Scientist: What surface does this antibody Fv cover on its target, a bacterial DUF488 family protein?

Target: MNIQIKRIYTAPSPSDGTRILVDRLWPRGLKKEDAKIDFWAKDVTPSNELRKWYHEDMEHRWDEFQRRYQNELNEHHEQLEQLRGMMEDKKVTLLTAAKNELRNHVIILKQLLEK

Starting design: VH: EVQLVESGGGLVQPGGSLRLSCAASGFTFSDYYMNWVRQAPGKGLEWVGEIYNEILSYTTHYAESVKGRFTISRDDSKNSLYLQMNSLKTEDTAVYYCARLNDYDFFTGPIGYYFDPWGQGTTVTVSS VL: DIVMTQTPLSLSVTPGQPASISCKSSQSLENSPYGNQLNWVLQKPGQSPQRLIYEIDFRASGVPDRFSGSGSGTDFTLKISRVEAEDVGVYYCMQLLEVITFGQGTKLEIK

In silico complex, binder last:
């Protein structure tokens, strides 16, 4: 499985393969026709409850955020299997507007998908 | 230091024109959406319009009260935002602020959008 | 365009007491692809506006935890659990779905 991560604002490339948005909210200002996404995978994003909890103390909550998000993903097995089905034998690009390239939910999602 | 500094305000007669500038520093101006907001004397805040970045083709939107009379533009090479105001009316009298649209940069993508920073404002008076 | 209506328009509070400001939208802010983009902005006397709360209940960086936001649909509230002298100013709600609109503002004073 060949999975890469890009910011949604980076220009689409033919080499992106299947383009999947993995953010809960739509990127402001971006029209659907310009985004060139094949699927919006809202159901595998962190819950609003988890996002708000993490927002309260992002400096100290990253490790626990990762554990809680992995638990949420385990509870969405059907949605994960749907996503894996879209990825078989294809290059896939997971898209996010998240600005932190070292600490974001898509890194956790990618790791889980690659297992 | 992230800063926005407006300039170009002044006294102008009804029917006249004026061009406001907003100089940006301390951040990558070309990445951000920008806005104009105004405040008439003793009144509340009123959104004037927005301009997106190059990725979104510098698309603009305007409040109905200024549509057709005001034009927002930007020059990313000069880190500058502009407001061209034509056919000015007395009700356009206000302090004009530029504001950067920001998103909360988290590990989960956008949670919300807000204006930060705001400039100090520049005063436009439309009077005979 | 979505009209935002604030009540009260003026508030005079004894230091240490709570304050509450209501904001109502002419249309539901739910079901937007952008989420519930309802913000609170503070303008202190003689200053430019500054961020306070975004997406209903997220405090901006540096905002004390005595400020809280709540609400859904068309009804939103800003609360200050214990008002301090530095909280004086005009509070605006605003929505950022498409066309951006502000409430009329609520002036908070210390009595």
């Amino acid at each position: 499985m060949n999975i890469q991560i890009k910011r949604i604002y980076t220009a689409p490339s033919p080499s992106d393969g299947t383009r999947i948005l993995v953010d809960r909210l739509w990127p402001r200002g971006l029209k659907k026709e310009d985004a060139k996404i094949d699927f919006w995978a809202k159901d595998v994003t962190p819950s609003n409850e988890l996002r708000k909890w993490y927002h309260e103390d992002m400096e100290h909550r990253w490790d626990e955020f990762q554990r809680r998000y992995q638990n949420e993903l385990n509870e969405h097995h059907e949605q994960l299997e749907q996503l894996r089905g879209m990825m078989e034998d294809k290059k896939v690009t997971l898209l996010t507007a998240a600005k932190n390239e070292l600490r974001n939910h898509v890194i956790i999602l990618k790791q889980l998908l690659e297992k | 230091e992230v800063q926005l500094v407006e300039s170009g305000g002044g006294l102008v007669q009804p029917g006249g024109s004026l061009r406001l500038s907003c100089a940006a520093s301390g951040f990558t101006f070309s990445d951000y959406y920008m806005n104009w907001v105004r405040q008439a004397p003793g009144k509340g805040l009123e959104w004037v319009g927005e301009i997106y970045n190059e990725i979104l083709s510098y698309t603009t939107h305007y409040a109905e009260s200024v549509k057709g009379r005001f034009t927002i533009s930007r020059d990313d090479s000069k880190n500058s935002l502009y407001l061209q105001m034509n056919s000015l009316k007395t009700e356009d009298t206000a302090v004009y602020y530029c504001a950067r649209l920001n998103d909360y940069d988290f590990f989960t993508g956008p949670i919300g959008y807000y204006f930060d920073p705001w400039g100090q404002g520049t005063t436009v008076t439309v009077s005979s | 365009d979505i009209v935002m209506t604030q009540t009260p328009l003026s508030l005079s509070v004894t230091p240490g007491q709570p304050a509450s400001i209501s904001c109502k939208s002419s249309q539901s802010l739910e079901n937007s692809p952008y989420g519930n983009q309802l913000n609170w902005v503070l303008q202190k006397p003689g200053q430019s506006p500054q961020r306070l709360i975004y997406e209903i209940d997220f405090r901006a960086s540096g905002v004390p935890d005595r400020f809280s936001g709540s609400g859904s649909g068309t009804d939103f509230t800003l609360k200050i659990s214990r008002v301090e002298a530095e909280d004086v100013g005009v509070y605006y709600c605003m929505q950022l779905l498409e066309v951006i609109t502000f409430g009329q503002g609520t002036k908070l004073e210390i009595k």

Colleague: It covers several loops and the helices beside them, a patch that mixes arginines and lysines with aromatic side chains. Every statement about binding here is inferred from predicted structures, and nothing is measured. Numbering runs sequentially along each chain, and residues without a heavy-chain or light-chain label belong to the target.

Scientist: What does light-chain D57Y+L96D do? The original aspartate forms a salt bridge with target Lys52, and the leucine's backbone hydrogen-bonds to Arg28.

Colleague: It is predicted to weaken binding, so the starting sequence remains the working design. The tyrosine hardly reaches Lys52, while the new aspartate pairs with Arg28. One salt bridge apparently does not replace the other, perhaps because burying a new charge means stripping water from it.

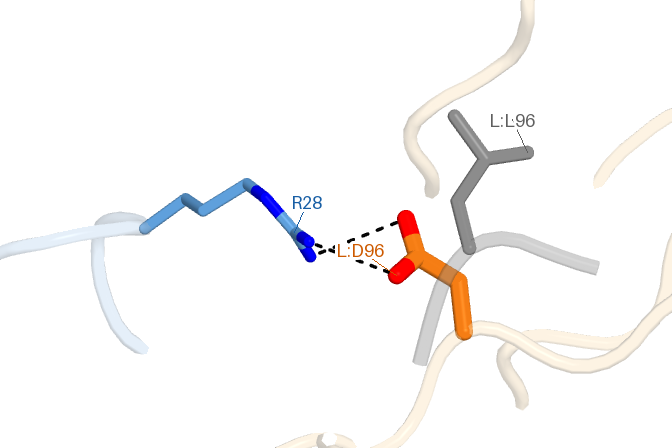
Light-chain L96D beside target Arg28, with the old side chain gray, the new one orange and target residues blue. Dashes in these pictures mark polar contacts in a single prediction; the description keeps to bonds found in a majority of the models.

Scientist: Suppose light-chain D57Y, again replacing the partner of Lys52, comes with heavy-chain F106V. That phenylalanine only grazes Ala98 and Lys99.

Colleague: The pair is predicted to be neutral and is not kept. The valine rests against Lys99 and makes backbone hydrogen bonds with Lys99 and Asn100, while the tyrosine meets Lys52. This hints that light-chain L96D causes the earlier loss, though the valine could be compensating here.

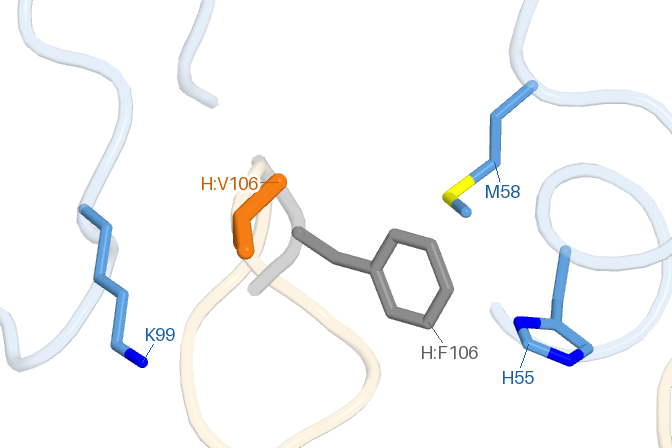
Heavy-chain F106V with target His55, Met58 and Lys99.

Scientist: And heavy-chain Y113W + light-chain D57E? The tyrosine lies against Arg28 and hydrogen-bonds to its backbone, and the aspartate pairs with Lys52.

Colleague: Predicted binding is about the same, so the working design stands. Tryptophan keeps the packing without the hydrogen bond, and glutamate, despite its similar charge, finds no lasting partner. Neither polar contact seems essential.

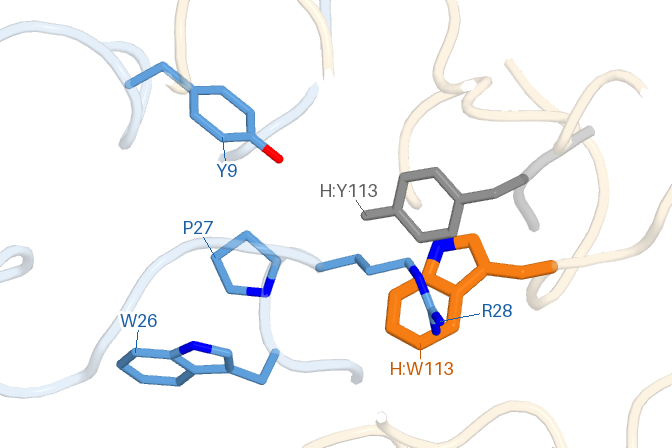
Heavy-chain Y113W near target Trp26, Pro27 and Arg28.

Scientist: What about heavy-chain F107D + light-chain I100Y? The phenylalanine sits among Tyr54, Trp62, Asn100 and Arg103, with backbone bonds to His105. The isoleucine just brushes Arg28.

Colleague: That is a predicted gain, and both mutations enter the working design. The aspartate keeps a backbone bond to His105, hydrogen-bonds to Tyr54 and Asn100, and forms a salt bridge with Arg103. The tyrosine lies along Arg28 and hydrogen-bonds to it. Elsewhere, heavy-chain Asp31 pairs with Lys99, while light-chain Asp57 loses its salt bridge. Polar groups plausibly suit these basic surroundings, but neither mutation can take the credit alone.

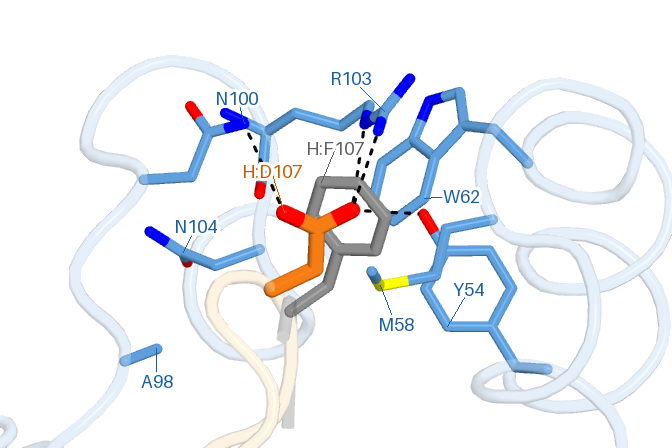
Heavy-chain F107D among target Tyr54, Trp62, Asn100 and Arg103.

Scientist: From there, how does heavy-chain Y104K + light-chain Y54Q fare? The heavy-chain tyrosine hydrogen-bonds to Arg7 and the backbones of Ala97 and Lys99. The light-chain one, in the framework, touches Lys52.

Colleague: It is predicted to be neutral and is set aside. Neither replacement holds a steady contact. New interactions elsewhere, including a salt bridge from light-chain Glu55 to Arg51, may offset the losses.

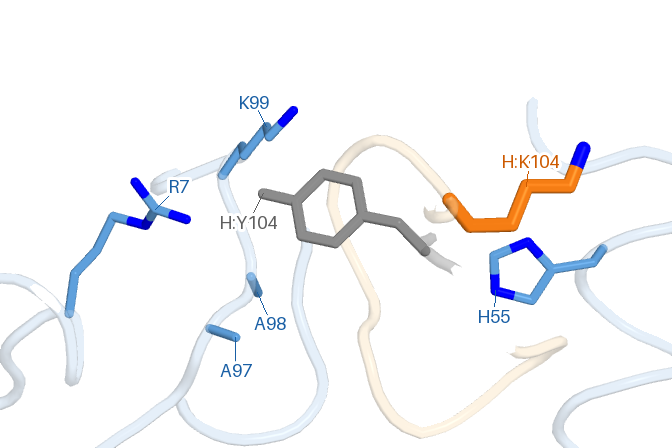
Heavy-chain Y104K with target Arg7, Ala97 and Lys99.

Scientist: Consider heavy-chain Y52D+T108N. The tyrosine covers Arg28 and Gly29, and the threonine nestles against Arg51, Tyr54 and Phe65. What happens?

Colleague: This design is predicted to bind more weakly and is dropped. The aspartate has no stable contact, and the asparagine merely skims Met58. Both sites probably need some nonpolar surface, such as a ring or threonine's methyl group, though their shares of the loss are unresolved.

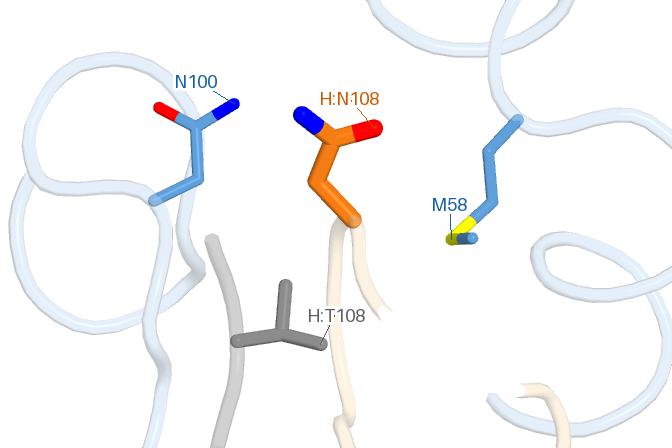
Heavy-chain T108N near target Met58 and Asn100, with the old binder laid onto the new pose.

Scientist: How about heavy-chain D105N + light-chain Y34N? The aspartate hydrogen-bonds to His55, and the tyrosine leans on Trp26 and Arg28.

Colleague: No real change is predicted, and neither is carried forward. The heavy-chain asparagine touches Lys99. The light-chain one contacts Leu25 and Trp26 and bonds to the Trp26 backbone, which may make up for the missing ring.

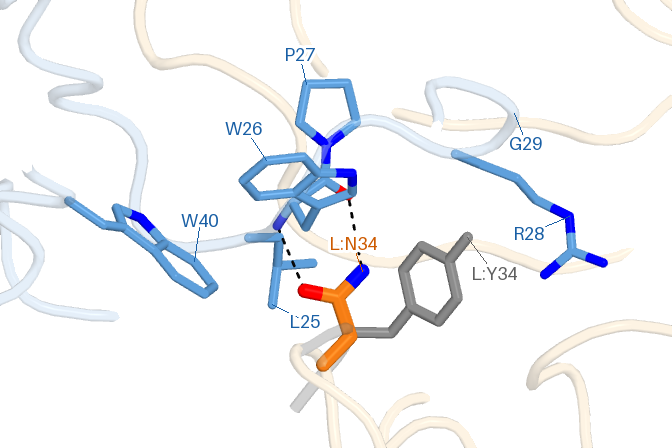
Light-chain Y34N beside target Leu25, Trp26 and Arg28.

Scientist: And heavy-chain D107L+I111G? That replaces the aspartate bonded to Tyr54, Asn100 and Arg103, along with an isoleucine resting on His55.

Colleague: The predicted effect is neutral, leaving the working design alone. Leucine retains the Tyr54 packing and His105 backbone bond, while glycine makes only faint contact with Leu25 and Arg51. The charge at heavy-chain 107 therefore looks dispensable. Phenylalanine, aspartate and leucine all share those retained contacts, which may matter more.

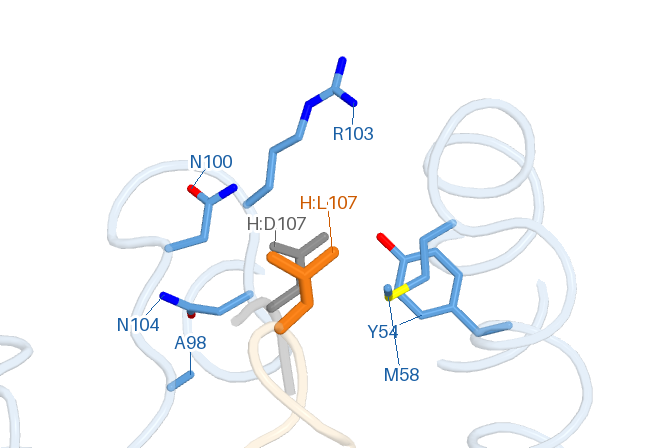
Heavy-chain D107L among target Tyr54, Asn100 and Arg103.

Scientist: What of light-chain Y34Q+Y100W? Both tyrosines touch Arg28, the first also meeting Trp26 and the second adding a hydrogen bond to the arginine.

Colleague: It is predicted to bind about as tightly and is not adopted. Both replacements make only glancing contact, but heavy-chain Glu50 gains a salt bridge with Arg28. That arginine seems able to switch partners.

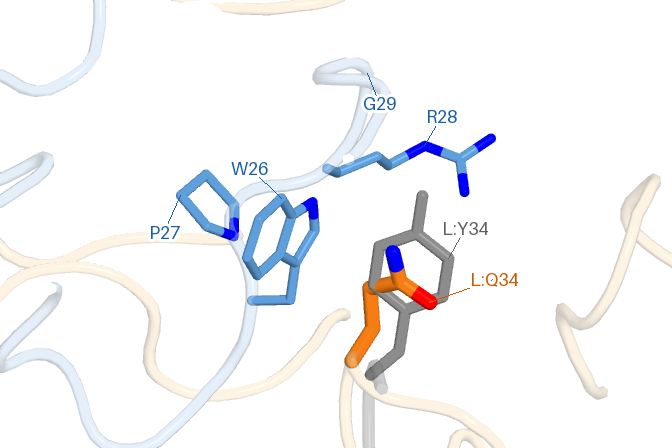
Light-chain Y34Q near target Trp26, Pro27 and Arg28.

Scientist: What follows from heavy-chain Y33W + light-chain L96V? The tyrosine presses on Arg28 and bonds to its backbone, while the leucine reaches Arg28 through its own backbone.

Colleague: A large predicted loss, so both are discarded. Valine preserves the backbone bond. Tryptophan lies over Arg28 and Gly29 without the tyrosine's hydrogen bond, and heavy-chain Asp31 loses its salt bridge with Lys99. The bulkier ring may shift the binder, although the valine cannot be cleared of blame.

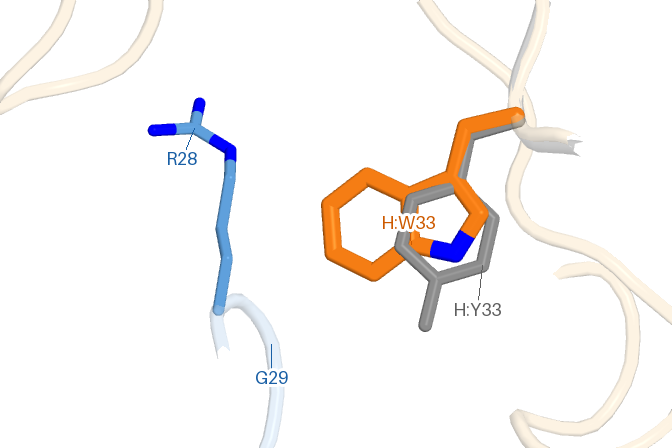
Heavy-chain Y33W at target Arg28 and Gly29, with the old binder laid onto the new pose.

Scientist: Where does heavy-chain D105M+G109L lead? The aspartate bonds to His55, and the glycine scarcely meets Asp23, Ala97 and Ala98.

Colleague: Predicted binding stays level, and so the working design is unchanged. Methionine contacts Tyr9 and makes a backbone bond with Lys99. Leucine fits against Pro46, Arg51, Tyr54, Phe65 and His105. Heavy-chain Tyr104 and Phe106 lose hydrogen bonds, however, so the loop may simply be trading contacts.

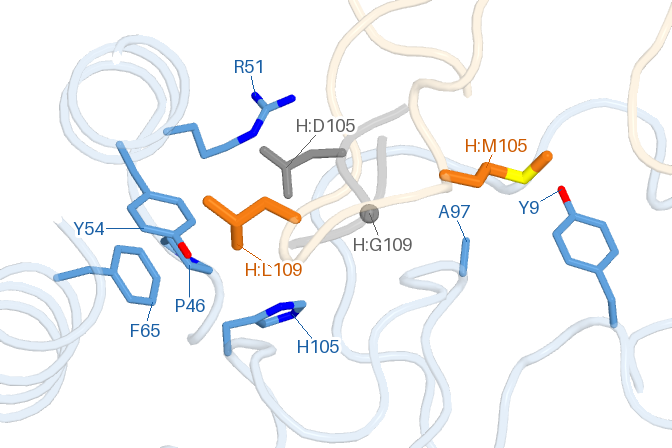
Heavy-chain D105M+G109L with target Tyr9, Arg51, Tyr54 and Phe65.

Scientist: And heavy-chain Y104P+F106L? The tyrosine bonds to Arg7, Ala97 and Lys99. The phenylalanine touches Lys99 and shares backbone bonds with it and Asn100.

Colleague: This is predicted to be neutral too, and is left behind. Proline settles against His55, and leucine reproduces the phenylalanine's contacts. Those run largely through the backbone, which probably explains why different side chains are tolerated there.

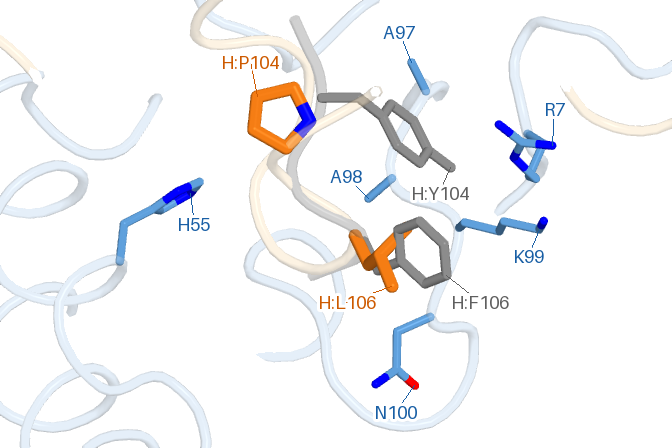
Heavy-chain Y104P+F106L with target Arg7, His55, Lys99 and Asn100.

Scientist: What about heavy-chain Y52F + light-chain Q37A? The tyrosine covers Arg28 and Gly29, and the glutamine is only just in reach of Leu25.

Colleague: The pair is predicted to strengthen binding and joins the working design. Phenylalanine stays on Gly29, and alanine has no lasting contact. Heavy-chain Tyr113 and the backbone of light-chain Val99 gain hydrogen bonds with Arg28. Trimming these side chains while keeping the ring may let that target loop settle, but the mutated residues' own contacts do not explain the gain.

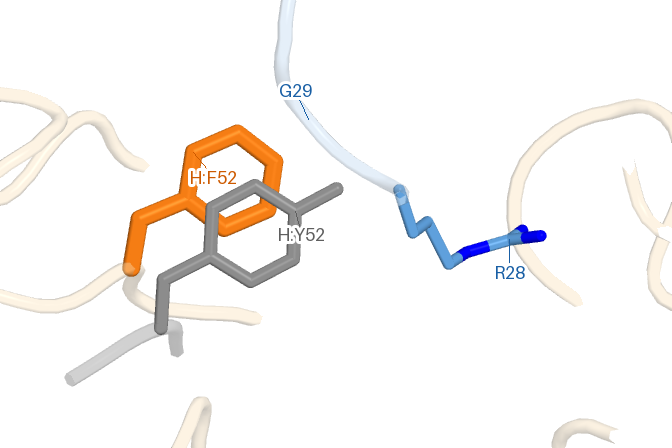
Heavy-chain Y52F beside target Arg28 and Gly29.

Scientist: How does heavy-chain P110I + light-chain P33I compare with that? The heavy-chain proline tucks against Asp23, Leu25 and Ala97, with a backbone bond to Arg51. The light-chain proline touches Trp26 and Trp40 and bonds to the Trp26 backbone.

Colleague: It is predicted to be strongly deleterious and is rejected. The light-chain isoleucine preserves its proline's contacts. The heavy-chain one keeps Ala97 and Arg51 but exchanges Asp23 and Leu25 for Pro27, making it the likelier cause.

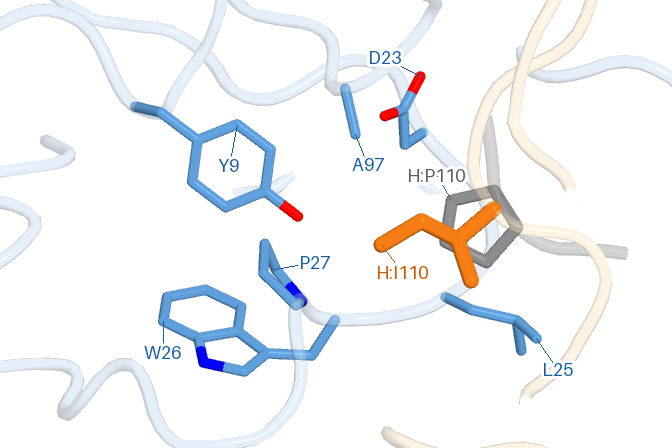
Heavy-chain P110I among target Asp23, Leu25, Pro27 and Ala97.

Scientist: And heavy-chain P110I + light-chain Y34N, changing that same proline and the tyrosine on Trp26 and Arg28?

Colleague: It is predicted to bind far more weakly, so the working design holds. The isoleucine again leaves Asp23 and Leu25, while the asparagine touches Arg28 and bonds to the Trp26 backbone. Since light-chain Y34N appears in an earlier neutral pair, suspicion falls on heavy-chain P110I, though it never appears alone. Proline's compact, rigid ring probably both fits this spot and shapes the loop.

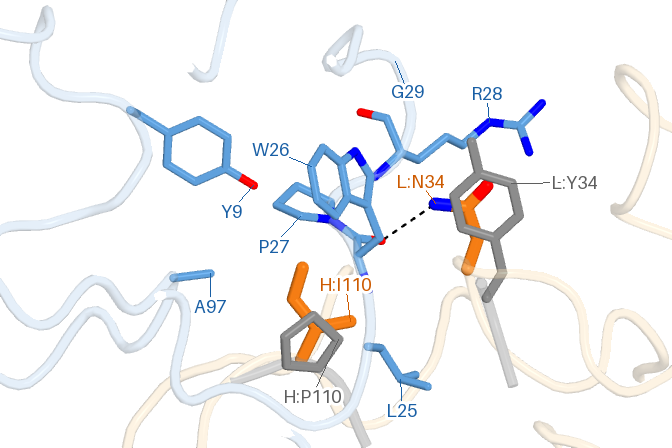
Heavy-chain P110I + light-chain Y34N with target Leu25, Trp26, Arg28 and Ala97.

Scientist: Which design comes out best overall?

Colleague: The one with heavy-chain Y52F+F107D and light-chain Q37A+I100Y. It is predicted to bind far more tightly than the start, with moderate confidence in the modelled interface.

Final design: VH: EVQLVESGGGLVQPGGSLRLSCAASGFTFSDYYMNWVRQAPGKGLEWVGEIFNEILSYTTHYAESVKGRFTISRDDSKNSLYLQMNSLKTEDTAVYYCARLNDYDFDTGPIGYYFDPWGQGTTVTVSS VL: DIVMTQTPLSLSVTPGQPASISCKSSQSLENSPYGNALNWVLQKPGQSPQRLIYEIDFRASGVPDRFSGSGSGTDFTLKISRVEAEDVGVYYCMQLLEVYTFGQGTKLEIK

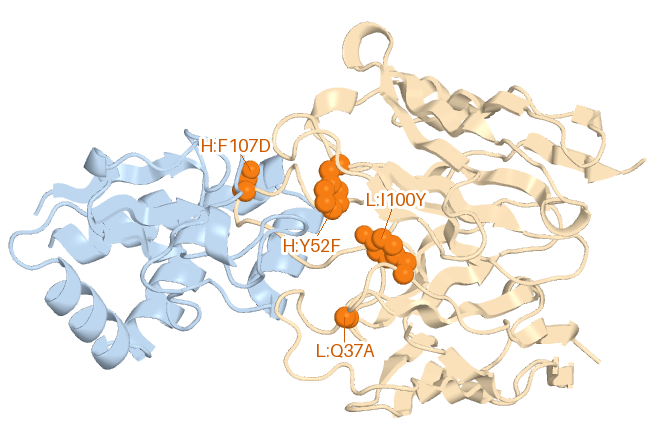
The final complex, with the target pale blue, the binder pale orange and side chains that differ from the start as orange spheres.

Scientist: So what does this target want from a binder?

Colleague: The predictions favor surrounding target Arg28 with aromatic rings and hydrogen bonds, here from heavy-chain Tyr33 and Tyr113, light-chain Tyr100 and nearby light-chain backbone. They also favor a ring at heavy-chain 52 over Gly29.

In the third heavy-chain loop, they favor proline at 110 against target Asp23 and Leu25, and threonine at 108 against Arg51, Tyr54 and Phe65. Heavy-chain 107 should touch Tyr54 and keep its backbone bond to His105, with aspartate one suitable choice. Heavy-chain 104 to 106 tolerate considerable variety.

Because the mutations come in pairs, individual blame is inferred. Still, the predictions argue most strongly against isoleucine at heavy-chain 110 and tryptophan at heavy-chain 33, and also against giving up the packing at heavy-chain 52 and 108. They give no support to adding an acid merely because a target arginine is nearby.